# Nanobody variants against a YCII-related protein

The target is a YCII-related domain-containing protein from Rhodobacterales.

Target sequence: MTQFLVIYKAAASAAPEAPEDQQAAMAAWGAWMEKVGTHLADPGNPIGKSWTVTASGAAPGGNALPIMGYTILEADSIEAACQLVEGNPMLSDPLAEIEVAPIVPIEM

Starting nanobody, numbered sequentially rather than by an antibody scheme: EVQLVESGGGLVQPGRSLTLSCAASGFNITNSHFGWYRQAPGKQRELVAAIAVYGTTYADSVKGRFTISRDNAKNSIYLQMNSLRPEDTALYYCARLIIGFRGSVKKYWGQGTQVTVSS

Backbone model:
Amino acid sequence: MTQFLVIYKAAASAAPEAPEDQQAAMAAWGAWMEKVGTHLADPGNPIGKSWTVTASGAAPGGNALPIMGYTILEADSIEAACQLVEGNPMLSDPLAEIEVAPIVPIEM
Amino acid sequence: EVQLVESGGGLVQPGRSLTLSCAASGFNITNSHFGWYRQAPGKQRELVAAIAVYGTTYADSVKGRFTISRDNAKNSIYLQMNSLRPEDTALYYCARLIIGFRGSVKKYWGQGTQVTVSS
Repeated sequence: MTQFLVIYKAAASAAPEAPEDQQAAMAAWGAWMEKVGTHLADPGNPIGKSWTVTASGAAPGGNALPIMGYTILEADSIEAACQLVEGNPMLSDPLAEIEVAPIVPIEM
Repeated sequence: EVQLVESGGGLVQPGRSLTLSCAASGFNITNSHFGWYRQAPGKQRELVAAIAVYGTTYADSVKGRFTISRDNAKNSIYLQMNSLRPEDTALYYCARLIIGFRGSVKKYWGQGTQVTVSS
């Protein structure tokens, strides 16, 4: 199996919601992770605001659609990895994007 | 135009049942998440039940009595309310939930339907 980096991109979210709303959101993520099962190599972490570094320096911001978090999946192909992403809670946002890319290991 | 329209509310006696419906229009609900919320007089609006693409959650006060469901072909969400009690009296709202990464939620509300449980 190959590992795949899954990058969640969306507009920045508002302030924290009521605890019961947060619990429902976490349950939705938990249910998706359960469906993915052993293909879930790393449930990942939220990602803070990014900076861009170029030859001319560093500045806050970067992508048009900010990175919110990531997950690492194991699958036999990119097509299989994308199928595992179906029903992911981020897709509830019609403006969100999920980027899936194979991790190419380098020896030594 | 994106809309959520609730129906099925009314006056019922304690111990009886009601089914609330939420008809969605202007978008396909297949990847959408929803919640039923209620607001009793003098109280804050509270989550009653939520339905994701995978799985459901319930407030402790309604577990075993209420069931949330969806019918993607009818673009509709339902709340089956059994063994109704006077404390279930409230204005019930359907909401579309936009789920962020691990815990954030943005809500889009319907207009509400009144449920009154009284003798």

All structures and outcomes here are computed predictions, and real binding may differ.

## CDR2 and the middle of CDR3

What does Y54H do to the nanobody's CDR2 loop?

Result: The variant ranks worse, so the starting sequence remains the working design. Tyr54 lies against the target's Ala31, Trp32, Lys35 and Gly87, and histidine keeps all of these except Trp32. The smaller ring probably covers this patch less well, and new contacts made by the binder's Phe101 and Arg102 do not make up for it.

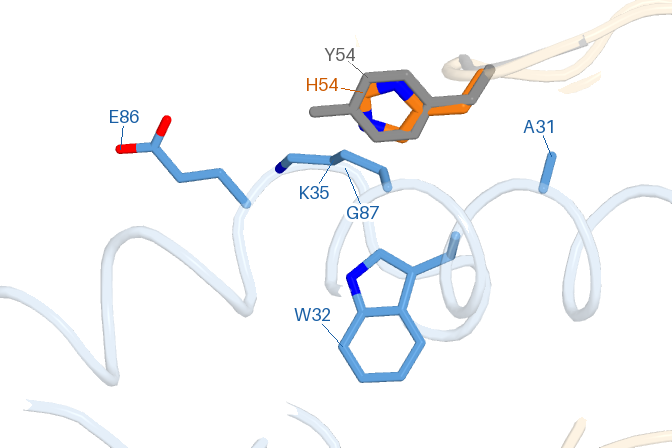
Y54H is shown with the old side chain in gray, the new one in orange, and target residues Ala31, Trp32, Lys35, Glu86 and Gly87 in blue. Each close-up shows one of several predicted models, with close polar atoms joined by dashes; only those that persist from model to model count as bonds in the text.

How does A52M, a longer side chain in the same loop, fare?

Result: The calculation disfavors it. Ala52 touches Ala28 in a target helix, and methionine reaches Ala24 as well. Although the binder's Arg96 and Arg102 gain contacts, its Val53 loses touch with target Gly87, which suggests that the added bulk shifts how CDR2 sits.

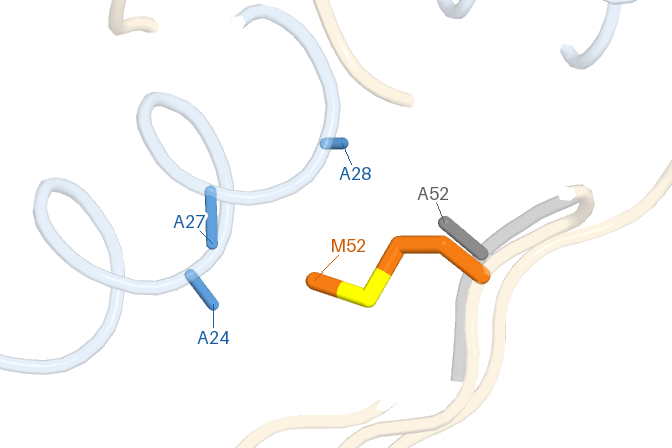
A52M is shown with target Ala24, Ala27 and Ala28.

What happens when G100M gives a CDR3 glycine a side chain?

Result: This variant ranks far worse. Gly100 makes a backbone hydrogen bond to target Trp29. With methionine there, the nanobody cannot be placed reliably on the target, so there are no trustworthy new contacts to explain the drop.

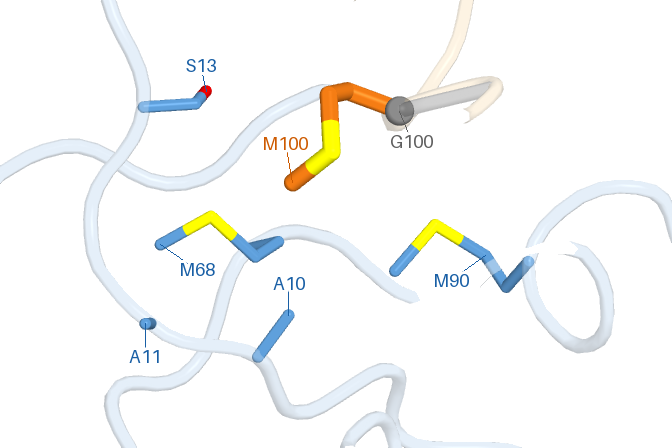
G100M is shown with target Ala10, Ala11, Ser13, Met68 and Met90.

And what of G55S, at a glycine in CDR2?

Result: It is favored by the calculation and joins the working design. Gly55 only grazes target Ala31, while serine also brushes Ala27 and Ala28. A small side chain may fit this helix face a little more closely, though such light contacts are thin evidence for a cause.

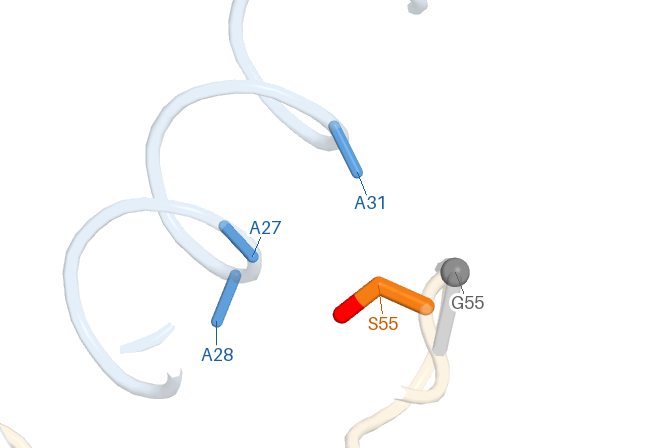
G55S is shown beside target Ala27, Ala28 and Ala31.

How does G100Y/S104F, which adds two aromatic rings to CDR3, compare?

Result: The pair ranks worse and is dropped. Tyr100 keeps the backbone bond to target Trp29, meets Ala10, Ala12, Met68 and Met90, and both touches and hydrogen-bonds to Asp93. Phe104 trades serine's hydrogen bond to target Ser13 and contact with Ala15 for contacts with Ala14 and Pro16. Touching more of the target does not ensure a better rank, and neither edit can be blamed alone.

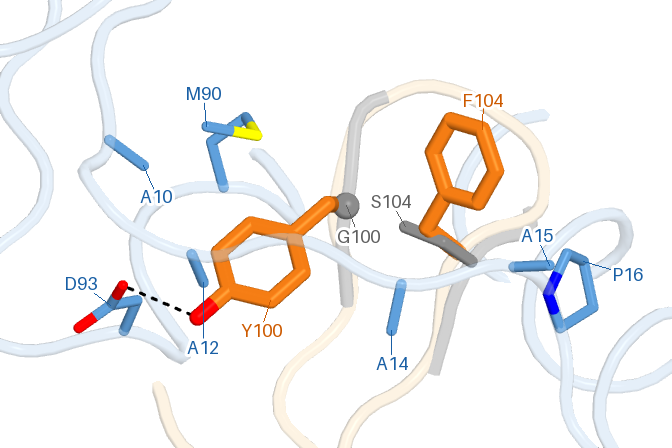
G100Y/S104F is shown with target Ala10, Ala12, Ala14, Ala15, Pro16, Met90 and Asp93.

What follows from I99F, which swaps a branched CDR3 side chain for a ring?

Result: The edit is disfavored. Ile99 rests against target Ala25 and Pro89. Phenylalanine keeps Ala25 and the backbone bond to Ser92, but leaves Pro89 for Ala24 and Ala28. The binder's Asn31 and Ala52 also lose their contacts, so the ring may be nudging the neighboring loops away.

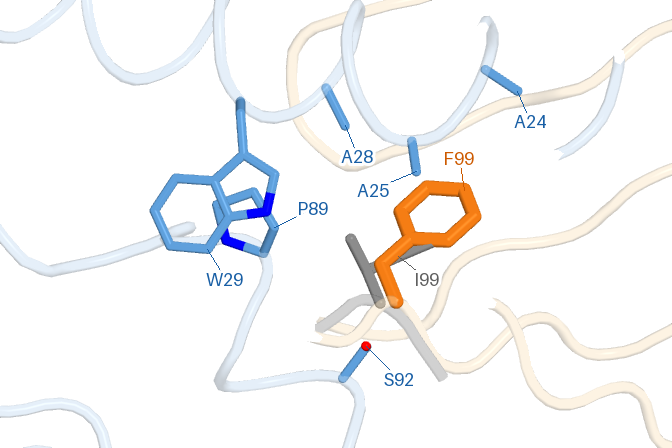
I99F is shown among target Ala24, Ala25, Ala28, Trp29, Pro89 and Ser92.

Where does T57I, a more hydrophobic residue in CDR2, rank?

Result: It ranks about the same, and Thr57 stays. Threonine skims target Ala24 and Ala27, whereas isoleucine sits firmly against Gln23 and Ala24. In the binder's framework, Leu47 gains a backbone hydrogen bond to target Glu20, while Tyr37 loses its packing against target Asp21. These changes may cancel out.

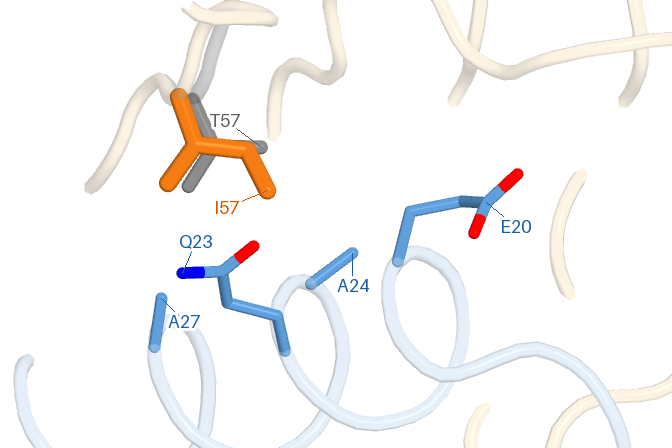
T57I is shown with target Glu20, Gln23, Ala24 and Ala27.

What is the effect of Y54T, a small polar residue in place of the CDR2 tyrosine?

Result: The calculation strongly disfavors it. In the working design, Tyr54 contacts target Trp32, Lys35 and Gly87 and hydrogen-bonds to the backbone of Glu86. Threonine holds no lasting contact, and the binder's Asn31, Tyr37 and Ala52 lose packing too. Together with the milder setback from histidine, this suggests that the site needs the reach of a large ring.

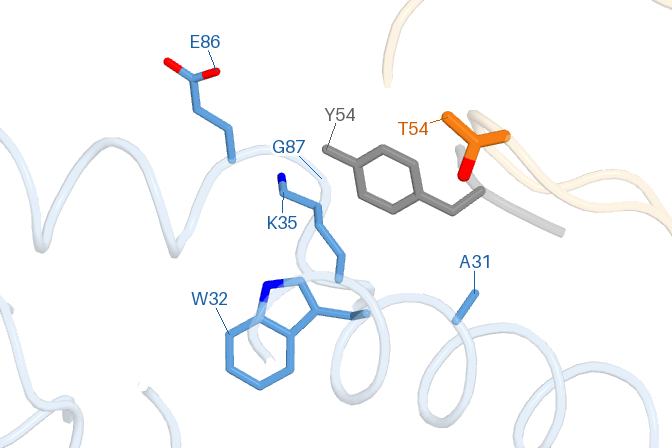
Y54T is shown with target Ala31, Trp32, Lys35, Glu86 and Gly87.

How does the calculation treat F101Y, which adds a hydroxyl to a CDR3 ring?

Result: The ranking is essentially unchanged, and Phe101 is kept. Either ring nestles among target Tyr8, Trp29, Asn45, Pro46, Met68 and Gly69. The shared aromatic surface seems to do the work, and the hydroxyl is tolerated without gaining a hydrogen bond to the target.

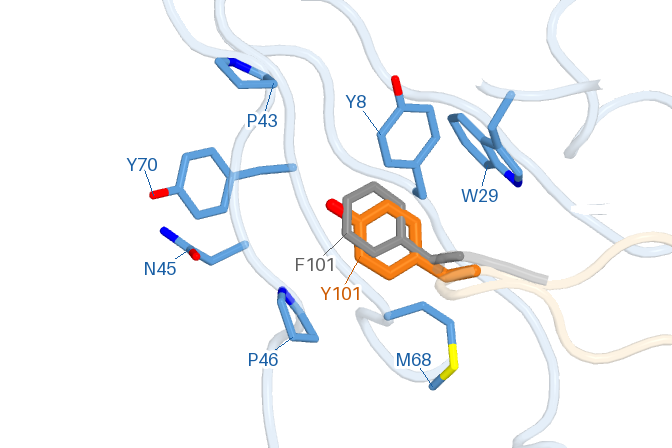
F101Y is shown among target Tyr8, Trp29, Pro43, Asn45, Pro46, Met68 and Tyr70.

What about S55A, which takes a hydroxyl out of CDR2?

Result: The variant comes out about level, so Ser55 remains. Serine lightly touches target Ala27, Ala28 and Ala31, and alanine still brushes Ala27 and Ala31. The earlier gain over glycine therefore probably comes from having a small side chain, or a less flexible backbone, rather than from the hydroxyl.

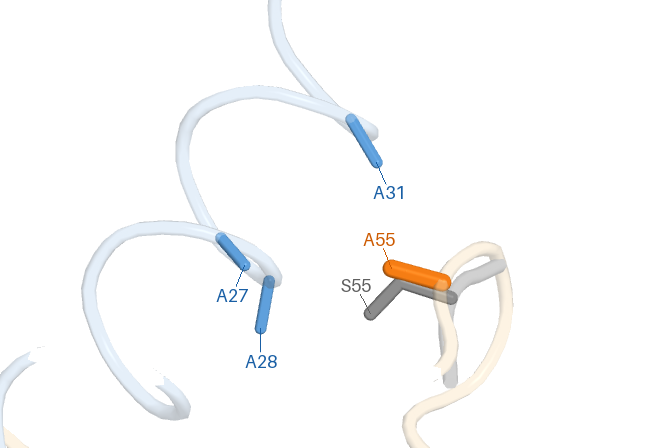
S55A is shown beside target Ala27, Ala28 and Ala31.

## The C-terminal side of CDR3

What do the two positive charges of G103R/S104R do?

Result: They rank worse together and are not kept. Gly103 has only glancing contact with target Pro16, Gln22 and Ala25, while Arg103 hydrogen-bonds to Gln22 and leans on it and Met26. Arg104 leaves target Ser13 and Ala15 for Glu17, where it packs and makes a backbone hydrogen bond. These contacts do not explain the decline, though confining two long, flexible side chains may carry a cost.

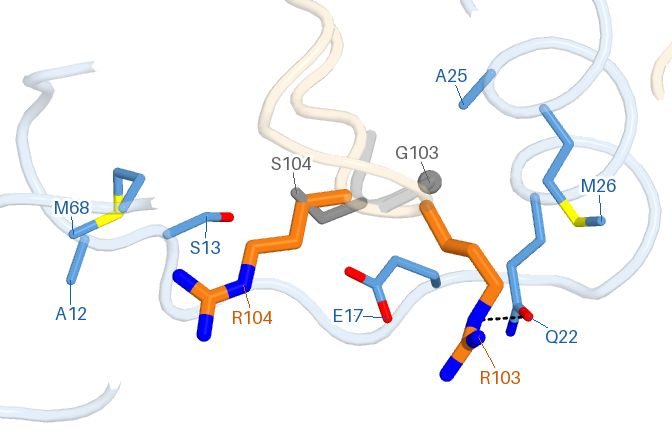
G103R/S104R is shown with target residues including Ser13, Glu17, Gln22, Ala25 and Met26.

How does S104Y fare as a single edit?

Result: It is disfavored by the calculation. Ser104 hydrogen-bonds to Ser13 and touches Ala15 of the target, while tyrosine lies against Ser13 and Ala14 without that bond. Like the paired variants containing Phe104 or Arg104, this suggests that bulk is unwelcome here.

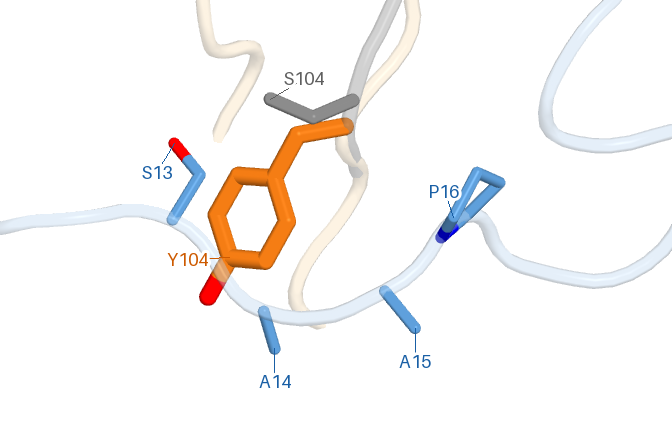
S104Y is shown with target Ser13, Ala14, Ala15 and Pro16.

What comes of the charge reversal K107E?

Result: The variant ranks far worse, and lysine stays. Lys107 forms a salt bridge with Asp21 on a target helix, whereas glutamate finds no stable partner. The likely cause is electrostatic, since the edit removes an attraction and puts one negative charge near another.

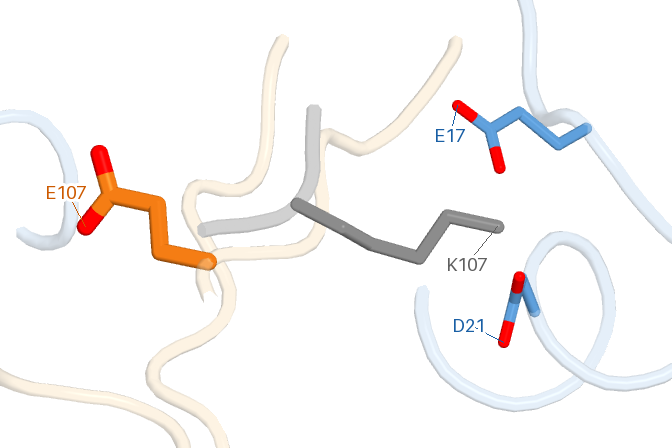
K107E is shown with target Glu17 and Asp21.

## CDR1 alongside CDR3

How does H33V, a smaller, nonpolar residue in CDR1, compare?

Result: It ranks better and is carried into the working design. His33 contacts target Pro89 and Ser92, while valine touches only Ser92, so the contacts alone do not account for the gain. A compact side chain may simply be easier to bury here than a polar ring.

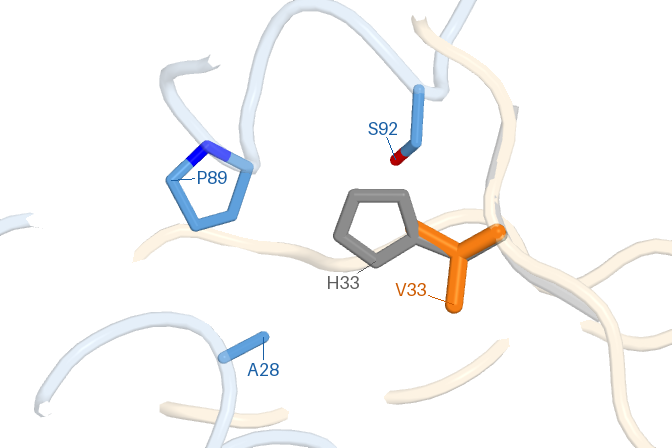
H33V is shown with target Ala28, Pro89 and Ser92.

What happens when V33S/I98R makes both loops more polar?

Result: The calculation disfavors the pair, leaving Val33 and Ile98 in place. Ser33 hardly reaches target Ser92, which valine touched firmly. Arg98 lies against target Asp93 as isoleucine did, with no salt bridge despite the opposite charges. Looser packing at position 33 is a plausible cause, but the two effects cannot be separated.

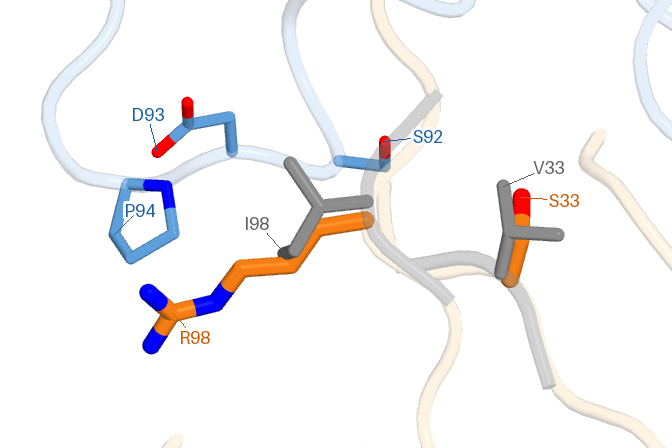
V33S/I98R is shown with target Ser92, Asp93 and Pro94.

Where does R102M, a neutral side chain in place of a charged one in CDR3, rank?

Result: It makes little difference, and Arg102 is retained. In this comparison both arginine and methionine rest against target Pro46. A long side chain can apparently supply that contact with or without a charge.

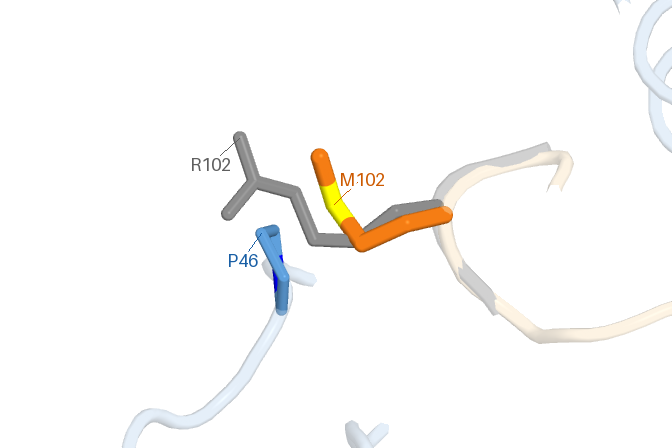
R102M is shown beside target Pro46.

What is the outcome of S32A/S104G, which shrinks a serine in each loop?

Result: The variant is favored, and both edits enter the working design. Ala32 only skims target Ser92, as serine did. Ser104 by now has just a faint contact with target Ser13, and glycine replaces it with a backbone hydrogen bond to Glu17. Glycine's flexibility may allow that bond, but neither edit is tested alone, so the credit belongs to the pair.

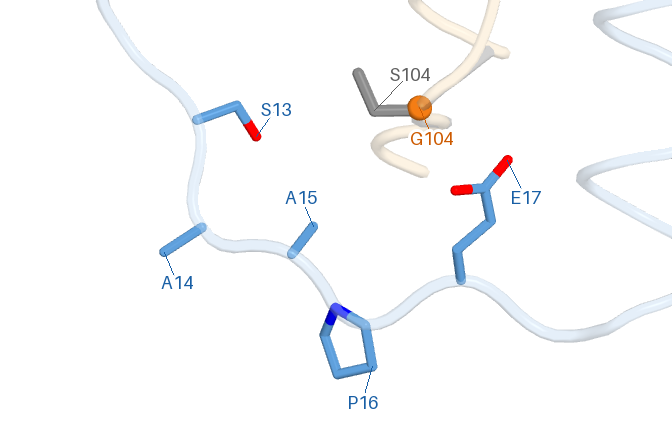
S104G is shown with target Ser13, Ala14, Ala15, Pro16 and Glu17.

What does F101P, a proline in the middle of CDR3, do?

Result: It ranks worse. Phe101 is surrounded by target Tyr8, Trp29, Asn45, Pro46, Met68, Gly69 and Tyr70. Proline keeps only Pro46 and Met68 and picks up Met90, losing every aromatic partner. Since tyrosine is tolerated here, the pocket appears to prefer an aromatic ring, and proline may also constrain the loop.

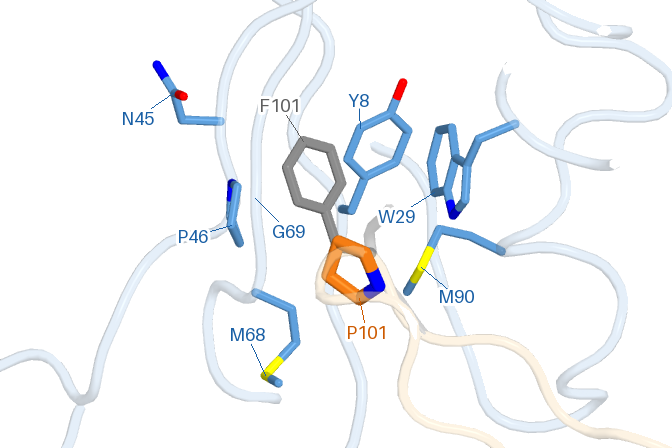
F101P is shown among target Tyr8, Trp29, Asn45, Pro46, Met68, Gly69 and Met90.

How does N31A/I99Q fare, with an amide removed from CDR1 and another added to CDR3?

Result: The pair is disfavored and is not kept. Ala31 touches target Leu91 as asparagine did, and Gln99 preserves isoleucine's contacts with target Ala25 and Pro89 and its backbone bond to Ser92. The unchanged contacts offer no explanation. A polar amide between nonpolar residues could be costly, but N31A may also contribute.

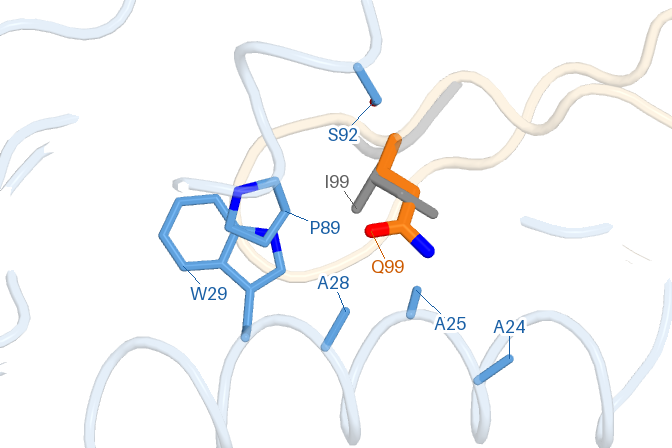
I99Q is shown among target Ala24, Ala25, Ala28, Trp29, Pro89 and Ser92.

## The interface as a whole

The best design overall carries S32A/H33V/G55S/S104G. It ranks far better than the start, and its interface is predicted with confidence.

Final sequence: EVQLVESGGGLVQPGRSLTLSCAASGFNITNAVFGWYRQAPGKQRELVAAIAVYSTTYADSVKGRFTISRDNAKNSIYLQMNSLRPEDTALYYCARLIIGFRGGVKKYWGQGTQVTVSS

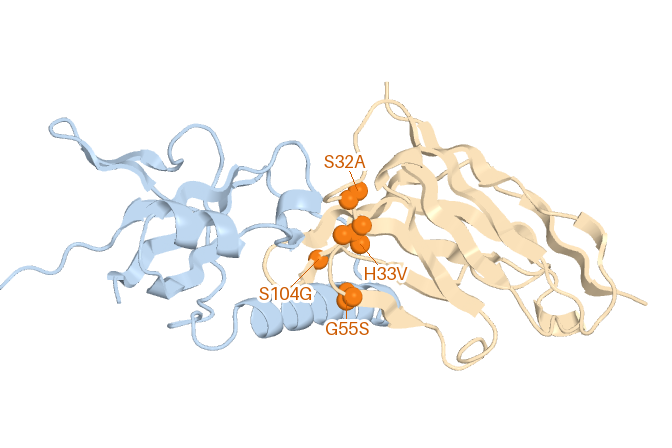
The final complex is shown with the target in pale blue, the binder in pale orange, and the side chains that differ from the start as orange spheres.

The predictions favor a binder anchored by two aromatic rings and a salt bridge. Tyr54 covers the target patch around Trp32, Lys35 and Gly87, while phenylalanine or tyrosine at position 101 fills the pocket lined by target Tyr8, Trp29, Pro46 and Met68. Lys107 supplies a positive charge for target Asp21, which also takes a hydrogen bond from the binder's Tyr37.

Around these anchors, the calculation prefers compact residues. In CDR3 it favors Ile99 against target Ala25 and Pro89, and Gly100 with its backbone bonded to target Trp29. Elsewhere in the binder it favors valine at 33, serine or alanine at 55, and Gly104 in combination with Ala32. Positions 57 and 102 are more forgiving, accepting isoleucine and methionine respectively.

The predictions argue against shrinking the aromatic anchors, placing a negative charge at 107, or adding bulk at 52, 99, 100 or 104. Paired variants also hint, less firmly, against polar replacements at 33, 98 and 99. On this target, a larger side chain that reaches more residues often ranks no better than the small one it replaces.